# A minibinder against a Roseivirga pacifica STAS/SEC14 domain-containing protein

The binder covers a mixed surface on its target, a STAS/SEC14 domain-containing protein from Roseivirga pacifica. It takes in a helix bearing aromatic and charged side chains, a strand with acidic residues, and a nearby loop that presents a phenylalanine. All structures and binding outcomes here are computed rather than measured.

Target sequence: MKLYCYLQLKPIKQVKFVSPIGEQIKAIDPSIIQFEADNQSDLYHLKRGVEFIEESGIILLHLDALPNEKIGPLSKLLETIRRHKKSVSVIWEGEHDMLSKTISMLNPQKEYQLNKIDWEEVKNAFAASL

Starting binder, 68 residues: GLSEEKQKLYNKIKEELKILPQEDYDNLLKGFEKMLESIDDLEVAKQRYDYYVKIINTMAKYYAKKAQ

Modelled complex:
């Protein structure tokens, strides 16, 4: 399975409803599953996120974080990626010191800033996945 | 409990949840109700409702794909 995972670390009033790149992800490959969560998401919803990660071969992880927000229950998703040694590439929107340390432990293939994504590289990475 | 406007959101999410298996229905409904009780701002509650609808549709799409 091909997964785009949009995670927000924000106060609930600041959580975006729509991913800023969701349409571009769909344009690259409409078979990519788009999963969204935030640091205030329901534990049951996150349980399904764990299953999506476990069944995925390649994950594009989009992190949209305010610097002082807690990772909270989203750590379950990140730990699942680490434990299963999933192939992950990361898109950064914002800066967050603790999250950056956690992400470094995942050994990401590529890391992008939101406005500097190499879309051909992303498309090719998903196309090479089986 | 819930205000009239929040009760409308609760009733709407119950209809959306019907496309999911019973376990997902029960647990997501409980999570949604707790969210409504914790949020005073109705516009925020409506935004979280729309977010839950996206979650429900993603799960339904995933289950439909697995059944094939």
């Amino acid at each position: 399975m091909k997964l785009y995972c949009y995670l927000q670390l924000k106060p609930i009033k600041q959580v975006k409803f729509v991913s800023p790149i969701g349409e571009q992800i769909k344009a690259i490959d409409p078979s990519i599953i788009q999963f969204e969560a935030d640091n205030q998401s329901d534990l049951y919803h996150l349980k399904r996120g764990v299953e999506f990660i476990e069944e995925s071969g390649i994950i594009l992880l989009h992190l949209d974080a305010l610097p002082n927000e807690k990772i909270g229950p989203l750590s379950k998703l990140l730990e699942t990626i680490r434990r299963h040694k999933k192939s992950v590439s990361v898109i950064w929107e914002g800066e967050h010191d603790m999250l950056s340390k956690t992400i470094s432990m995942l050994n990401p293939q590529k890391e992008y800033q939101l406005n500097k994504i190499d879309w051909e590289e992303v498309k090719n990475a998903f196309a090479a996945s089986l | 409990g819930l205000s009239e406007e929040k009760q409308k959101l609760y009733n709407k999410i119950k209809e959306e949840l019907k496309i999911l298996p019973q376990e997902d229905y029960d647990n997501l409904l409980k999570g949604f109700e707790k969210m409504l009780e914790s949020i005073d701002d109705l516009e925020v509650a409506k935004q979280r409702y729309d977010y839950y609808v996206k979650i429900i549709n993603t799960m339904a799409k995933y289950y439909a794909k697995k059944a094939q």

At the start, the binder's second helix sits against target Tyr44, while its third runs from target Ile12 and Phe17 across to Phe52 and Glu55. Both chains have an arginine at position 48, so keep the two apart.

## 1. p.Gln47Trp

The predicted effect of p.Gln47Trp on binding is unfavorable. Binder Gln47, in the third helix, hydrogen-bonds to the backbone of target Val15, whereas tryptophan lies against target Phe17. Packing is also lost between binder Tyr51 and target Glu36, and between binder Thr58 and target Phe52, suggesting that the bulky ring shifts the helix. The starting design remains the running best.

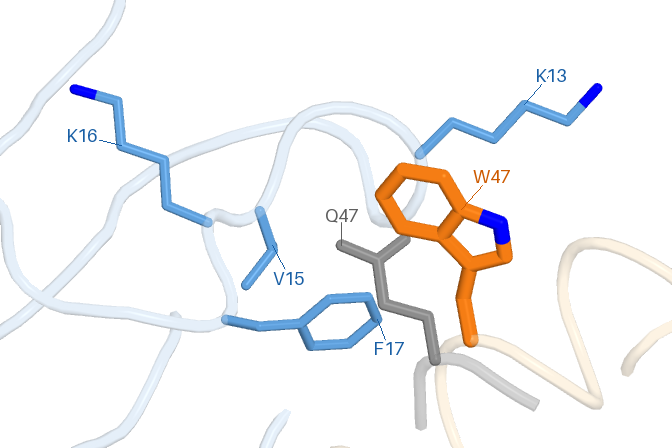
The p.Gln47Trp change beside target Val15 and Phe17, with the old side chain gray, the new one orange and target residues blue. In every panel, a dashed line is a polar contact in that particular model; the text follows the consensus of the predictions, so the two can differ.

## 2. p.Lys54Met

Here we examine p.Lys54Met, and predicted binding is greatly diminished. From the third helix, binder Lys54 rests on target Phe17, hydrogen-bonds to its backbone and forms a salt bridge with target Glu36. Methionine keeps a long chain but lacks the amino group behind those polar interactions. That is the likely cost, although the variant cannot be placed reliably on the target.

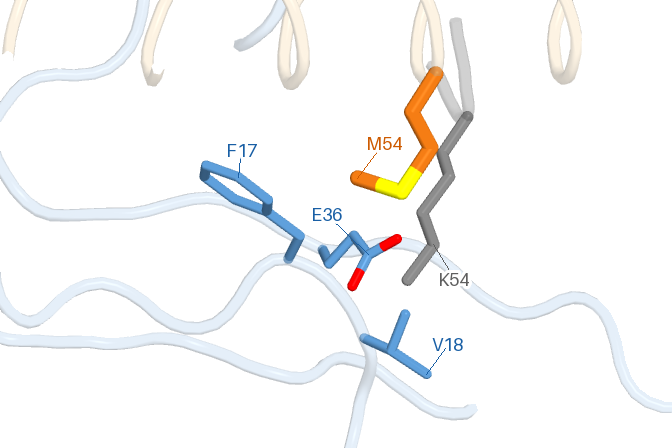
The p.Lys54Met change with target Phe17, Val18 and Glu36.

## 3. p.Gln47Asn

For the p.Gln47Asn variant, modelled affinity stays about level with the running best. The shorter amide gives up the hydrogen bond to target Val15 and only grazes target Phe17. That bond therefore seems to contribute little, so the tryptophan penalty probably has another source. Glutamine stays.

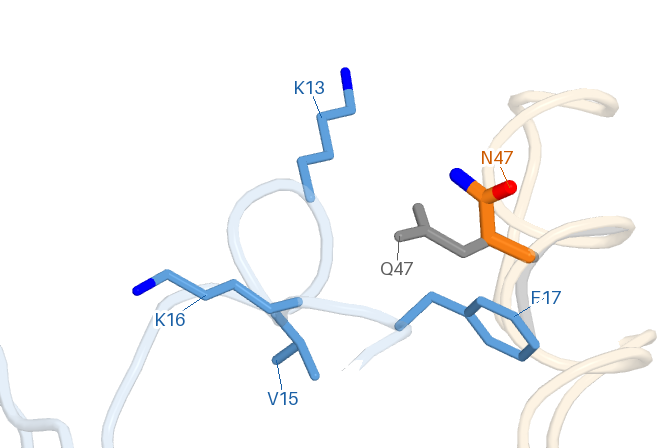
The p.Gln47Asn change with target Lys13, Val15, Lys16 and Phe17.

## 4. p.Asp50Met and p.Lys54Asp

With p.Asp50Met and p.Lys54Asp, the modelled complex seems much more loosely bound. Both original binder residues lean on target Phe17, and no dependable arrangement emerges for their replacements. Aspartate at 54 would bring a negative charge near target Glu36, plausibly turning attraction into repulsion, but its effect cannot be separated from that of the methionine. Neither change is kept.

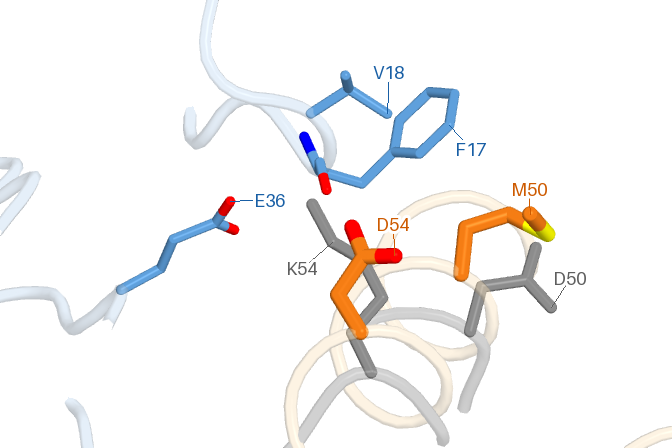
The p.Lys54Asp and p.Asp50Met changes with target Phe17, Val18 and Glu36.

## 5. p.Leu28Val

Next is p.Leu28Val, and predicted affinity worsens sharply. Binder Leu28, in the second helix, packs against target Tyr44. Valine is shorter and, being beta-branched, less comfortable in a helix, so it may weaken the packing or the helix itself. The variant's position is too uncertain to distinguish these explanations, and leucine stays.

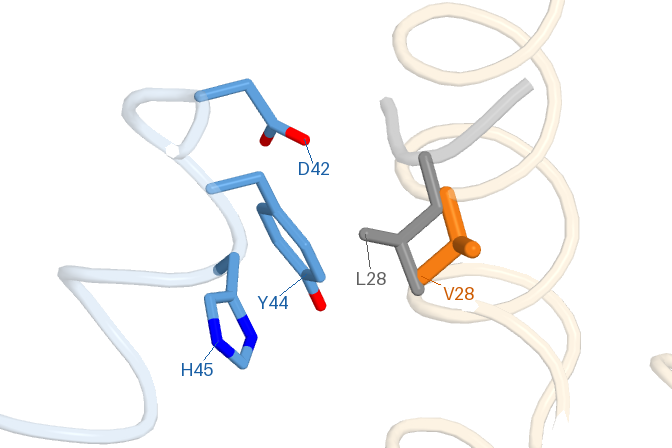
The p.Leu28Val change with target Asp42, Tyr44 and His45.

## 6. p.Leu28Val and p.Tyr62Phe

Binding after p.Leu28Val and p.Tyr62Phe is, by prediction, greatly reduced. Binder Tyr62, late in the third helix, contacts target Met1, Phe52 and Glu55, and phenylalanine lacks the hydroxyl for its hydrogen bond to Glu55. Again there is no trustworthy placement. Since the valine alone already carries a large penalty, this discarded pair says little about the hydroxyl.

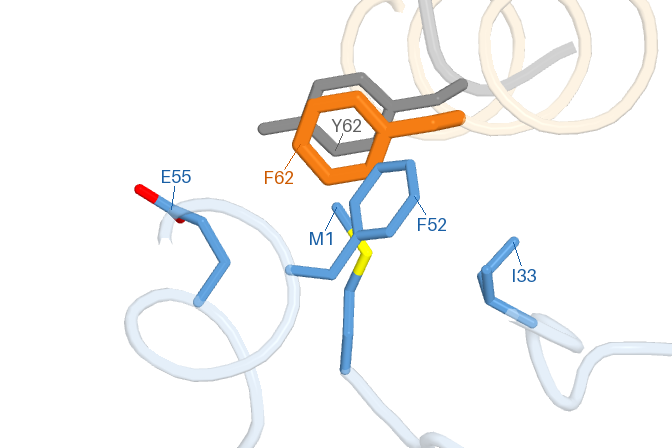
The p.Tyr62Phe change with target Met1, Ile33, Phe52 and Glu55.

## 7. p.Asp50Gln and p.Lys65Gln

The computed effect of p.Asp50Gln with p.Lys65Gln on binding is strongly favorable. Binder position 50 rests on target Phe17 both before and after. Near the end of the third helix, Lys65 only brushes target Ser31, whereas Gln65 hydrogen-bonds to that residue's backbone and packs against target Ile33. Binder Glu23 also gains a salt bridge to target Arg48.

Gln65 may secure the helix end, and a neutral residue at 50 may suit its aromatic neighbour better, but neither change is tested alone. Both are carried forward in the new running best.

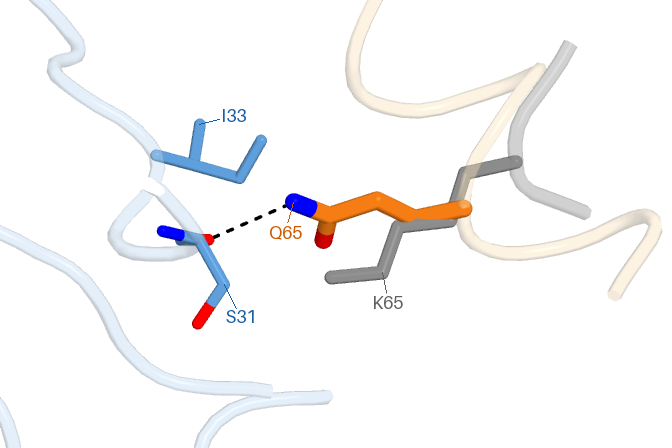
The p.Lys65Gln change with target Ser31 and Ile33.

## 8. p.Gln47Asn

Here p.Gln47Asn is examined on the new background, and predicted binding is essentially unaffected. Binder Gln47 now only skims target Val15 and Phe17, and asparagine just brushes Phe17. Binder Tyr51 picks up packing on that same ring without evident benefit. Either amide seems acceptable, and the running best keeps glutamine.

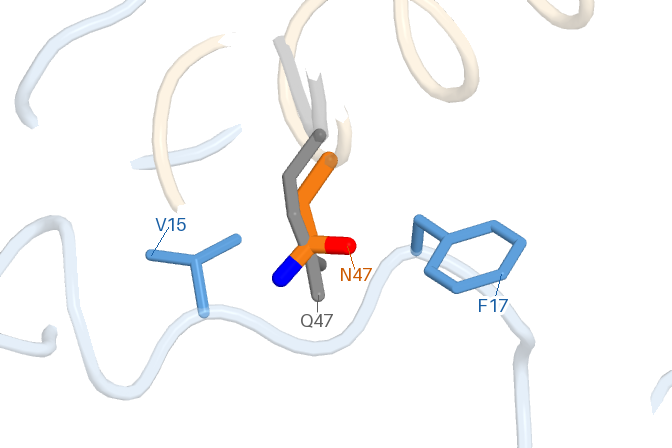
The p.Gln47Asn change with target Val15 and Phe17.

## 9. p.Asn27Gly

For the p.Asn27Gly variant, expected affinity stays roughly level with the running best. Removing this second-helix side chain reduces its packing on target Tyr44 to a glancing touch, and binder Glu23 loses its salt bridge to target Arg48. Neither interaction appears essential, but the change is not adopted.

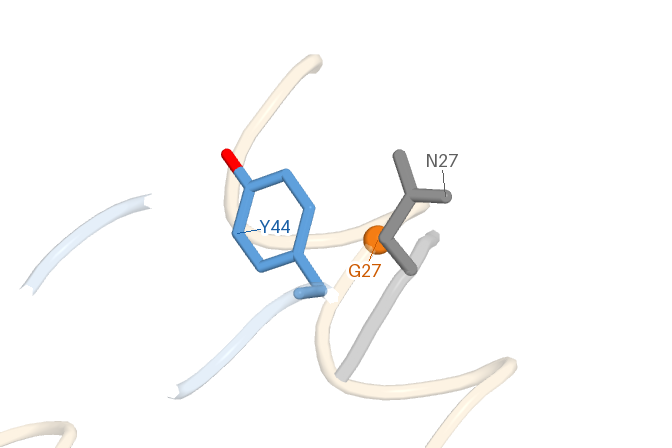
The p.Asn27Gly change beside target Tyr44.

## 10. p.Arg48His and p.Lys66Glu

With p.Arg48His and p.Lys66Glu, the predicted complex seems far more loosely bound. Binder Arg48 lies against target Ile12 and pairs with target Asp38, while binder Lys66 pairs with target Glu55. Histidine is shorter and mostly neutral, and glutamate reverses the charge, so salt bridges toward both ends of the third helix are probably lost. No reliable complex is available to check this, and the blame cannot be divided. Both changes are dropped.

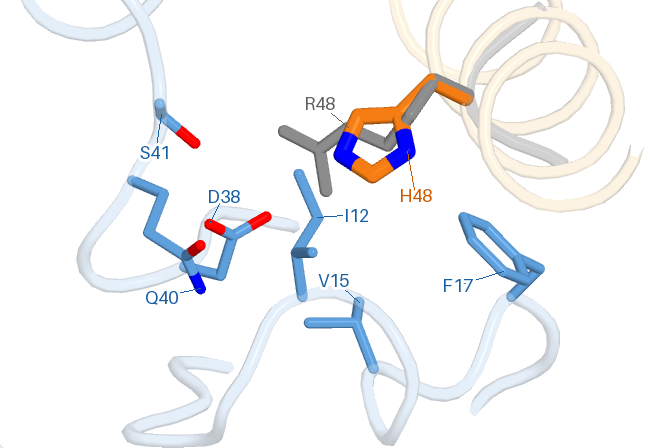
The binder's p.Arg48His change with target Ile12, Phe17 and Asp38.

## 11. p.Gln65Arg

Next comes p.Gln65Arg, and computed affinity worsens. Arginine preserves glutamine's hydrogen bond to the target Ser31 backbone and its contact with target Ile33. It adds packing on Ser31, which binder Lys61 loses. The contacts do not clearly explain the decline, though a positive charge one turn from Lys61 may be unwelcome, which would also fit the earlier lysine at 65. Glutamine stays.

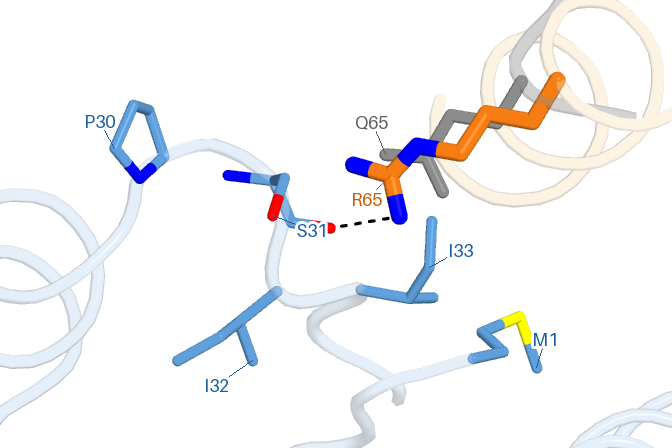
The p.Gln65Arg change with target Pro30, Ser31, Ile32 and Ile33.

## 12. p.Glu23Gln and p.Gly31Lys

Binding after p.Glu23Gln and p.Gly31Lys is expected to be much reduced. Binder Glu23 touches target Tyr44 and pairs with target Lys47 and Arg48, while glutamine holds no consistent contact. Further along the second helix, Gly31 scarcely reaches target Asp42, and lysine instead settles against Tyr44.

Binder Asp24 loses its packing on target Tyr44, and binder Tyr62 its hydrogen bond to target Glu55, although binder Gln47 gains bonds to the backbone of target Ile12 and Val15. Lost charge pairing, added bulk or both could be shifting the binder. Neither change is kept.

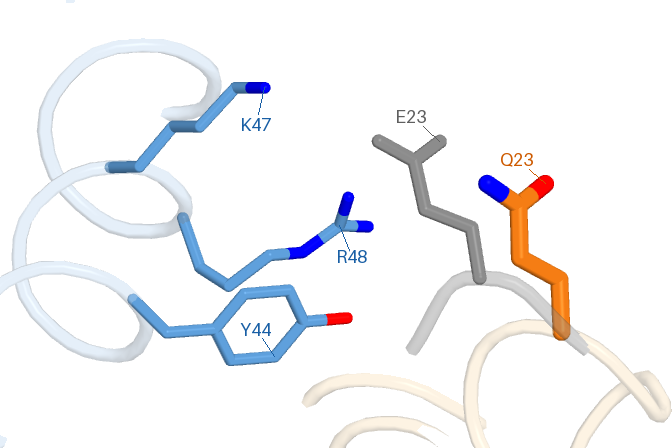
The p.Glu23Gln change with target Tyr44, Lys47 and Arg48.

## 13. p.Arg48Met

The modelled effect of p.Arg48Met on binding is strongly unfavorable. Methionine retains the binder arginine's contact with target Ile12 and adds target Phe17, but cannot form the salt bridge to target Asp38. Binder Asp41, Val44 and Tyr51 also lose interactions with target Lys13, Ile12 and Ala37, respectively, while Tyr51 gains packing on Phe17. Hydrophobic contact apparently cannot replace the charge pair, so arginine stays.

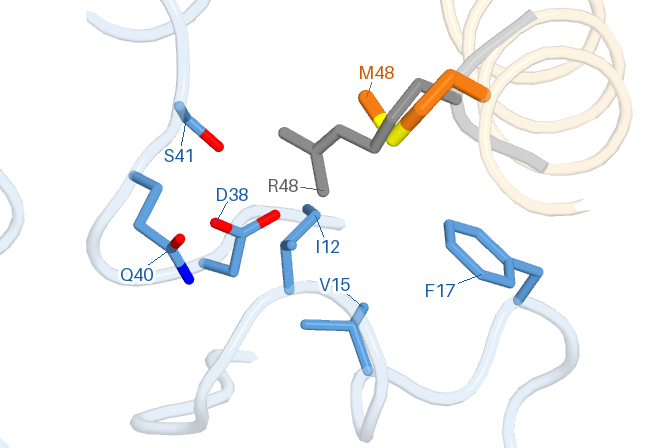
The binder's p.Arg48Met change with target Ile12, Phe17 and Asp38.

## 14. p.Asp24Trp

Here we examine p.Asp24Trp, which greatly diminishes predicted binding. Binder Asp24, in the second helix, packs against and hydrogen-bonds to target Tyr44 while pairing with target Arg48. Tryptophan removes the charge and may be too large for the site, though the variant yields no credible binding geometry to inspect. It is set aside.

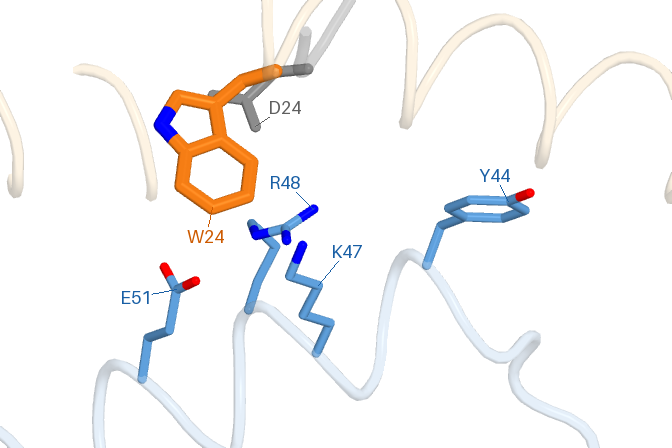
The p.Asp24Trp change with target Tyr44, Lys47, Arg48 and Glu51.

## 15. p.Gln50Ile

For the p.Gln50Ile variant, computed affinity stays about level with the running best. Isoleucine rests on target Phe17 as glutamine does, so extra hydrophobicity seems to buy nothing at this binder position. Glutamine is retained.

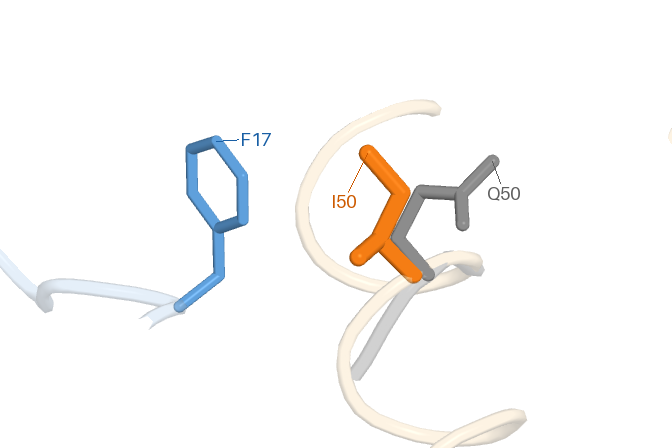
The p.Gln50Ile change beside target Phe17.

## 16. p.Met59Tyr

With p.Met59Tyr, the modelled complex seems more tightly bound. Binder Met59, in the third helix, packs against target Arg48. Tyrosine keeps that contact, extends to target His45 and Phe52, and hydrogen-bonds to His45. A ring with a polar tip probably suits this partly aromatic, partly polar helix face.

Elsewhere, binder Asp24 gains a backbone hydrogen bond to target Tyr44, and binder Tyr51 meets target Phe17. The salt bridge from binder Asp41 to target Lys13 disappears, suggesting it is dispensable. The change is carried forward.

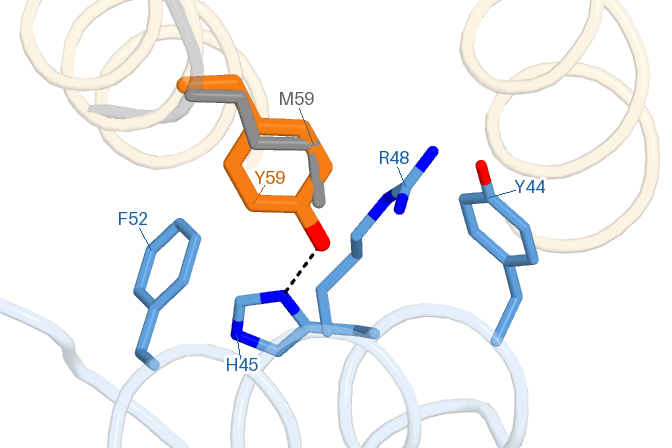
The p.Met59Tyr change with target Tyr44, His45, Arg48 and Phe52.

## The best design and what the target wants

The best design combines p.Asp50Gln, p.Met59Tyr and p.Lys65Gln. It is predicted to bind far better than the start, with a confidently modelled interface.

Final sequence: GLSEEKQKLYNKIKEELKILPQEDYDNLLKGFEKMLESIDDLEVAKQRYQYYVKIINTYAKYYAQKAQ

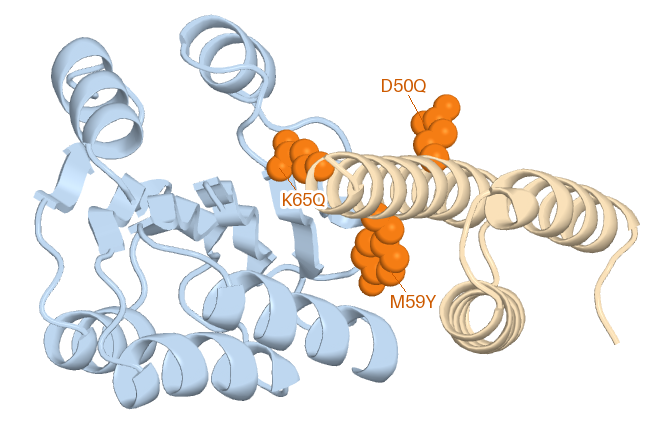
The whole final complex, with the target pale blue, the binder pale orange and the side chains that differ from the start as orange spheres.

The predictions favor matched charges around well-packed target aromatics. On the binder's second helix, that means a small acid at 24, probably another acid at 23 facing target Lys47 and Arg48, and leucine at 28 against target Tyr44. On the third, it means long basic side chains at 48 and 54 for target Asp38 and Glu36, tyrosine at 59 against target His45 and Phe52, and glutamine at 65 reaching the target Ser31 backbone. Binder Tyr51, Tyr62 and Lys66 also contact the target, but their individual contributions are untested.

The binder has latitude at 27, which accepts glycine, at 47, which accepts either amide, and at 50, where glutamine and isoleucine fare alike. The predictions argue against removing the positive charge at 48 or 54, shortening Leu28 to valine, placing tryptophan at 24 or 47, or putting arginine at 65.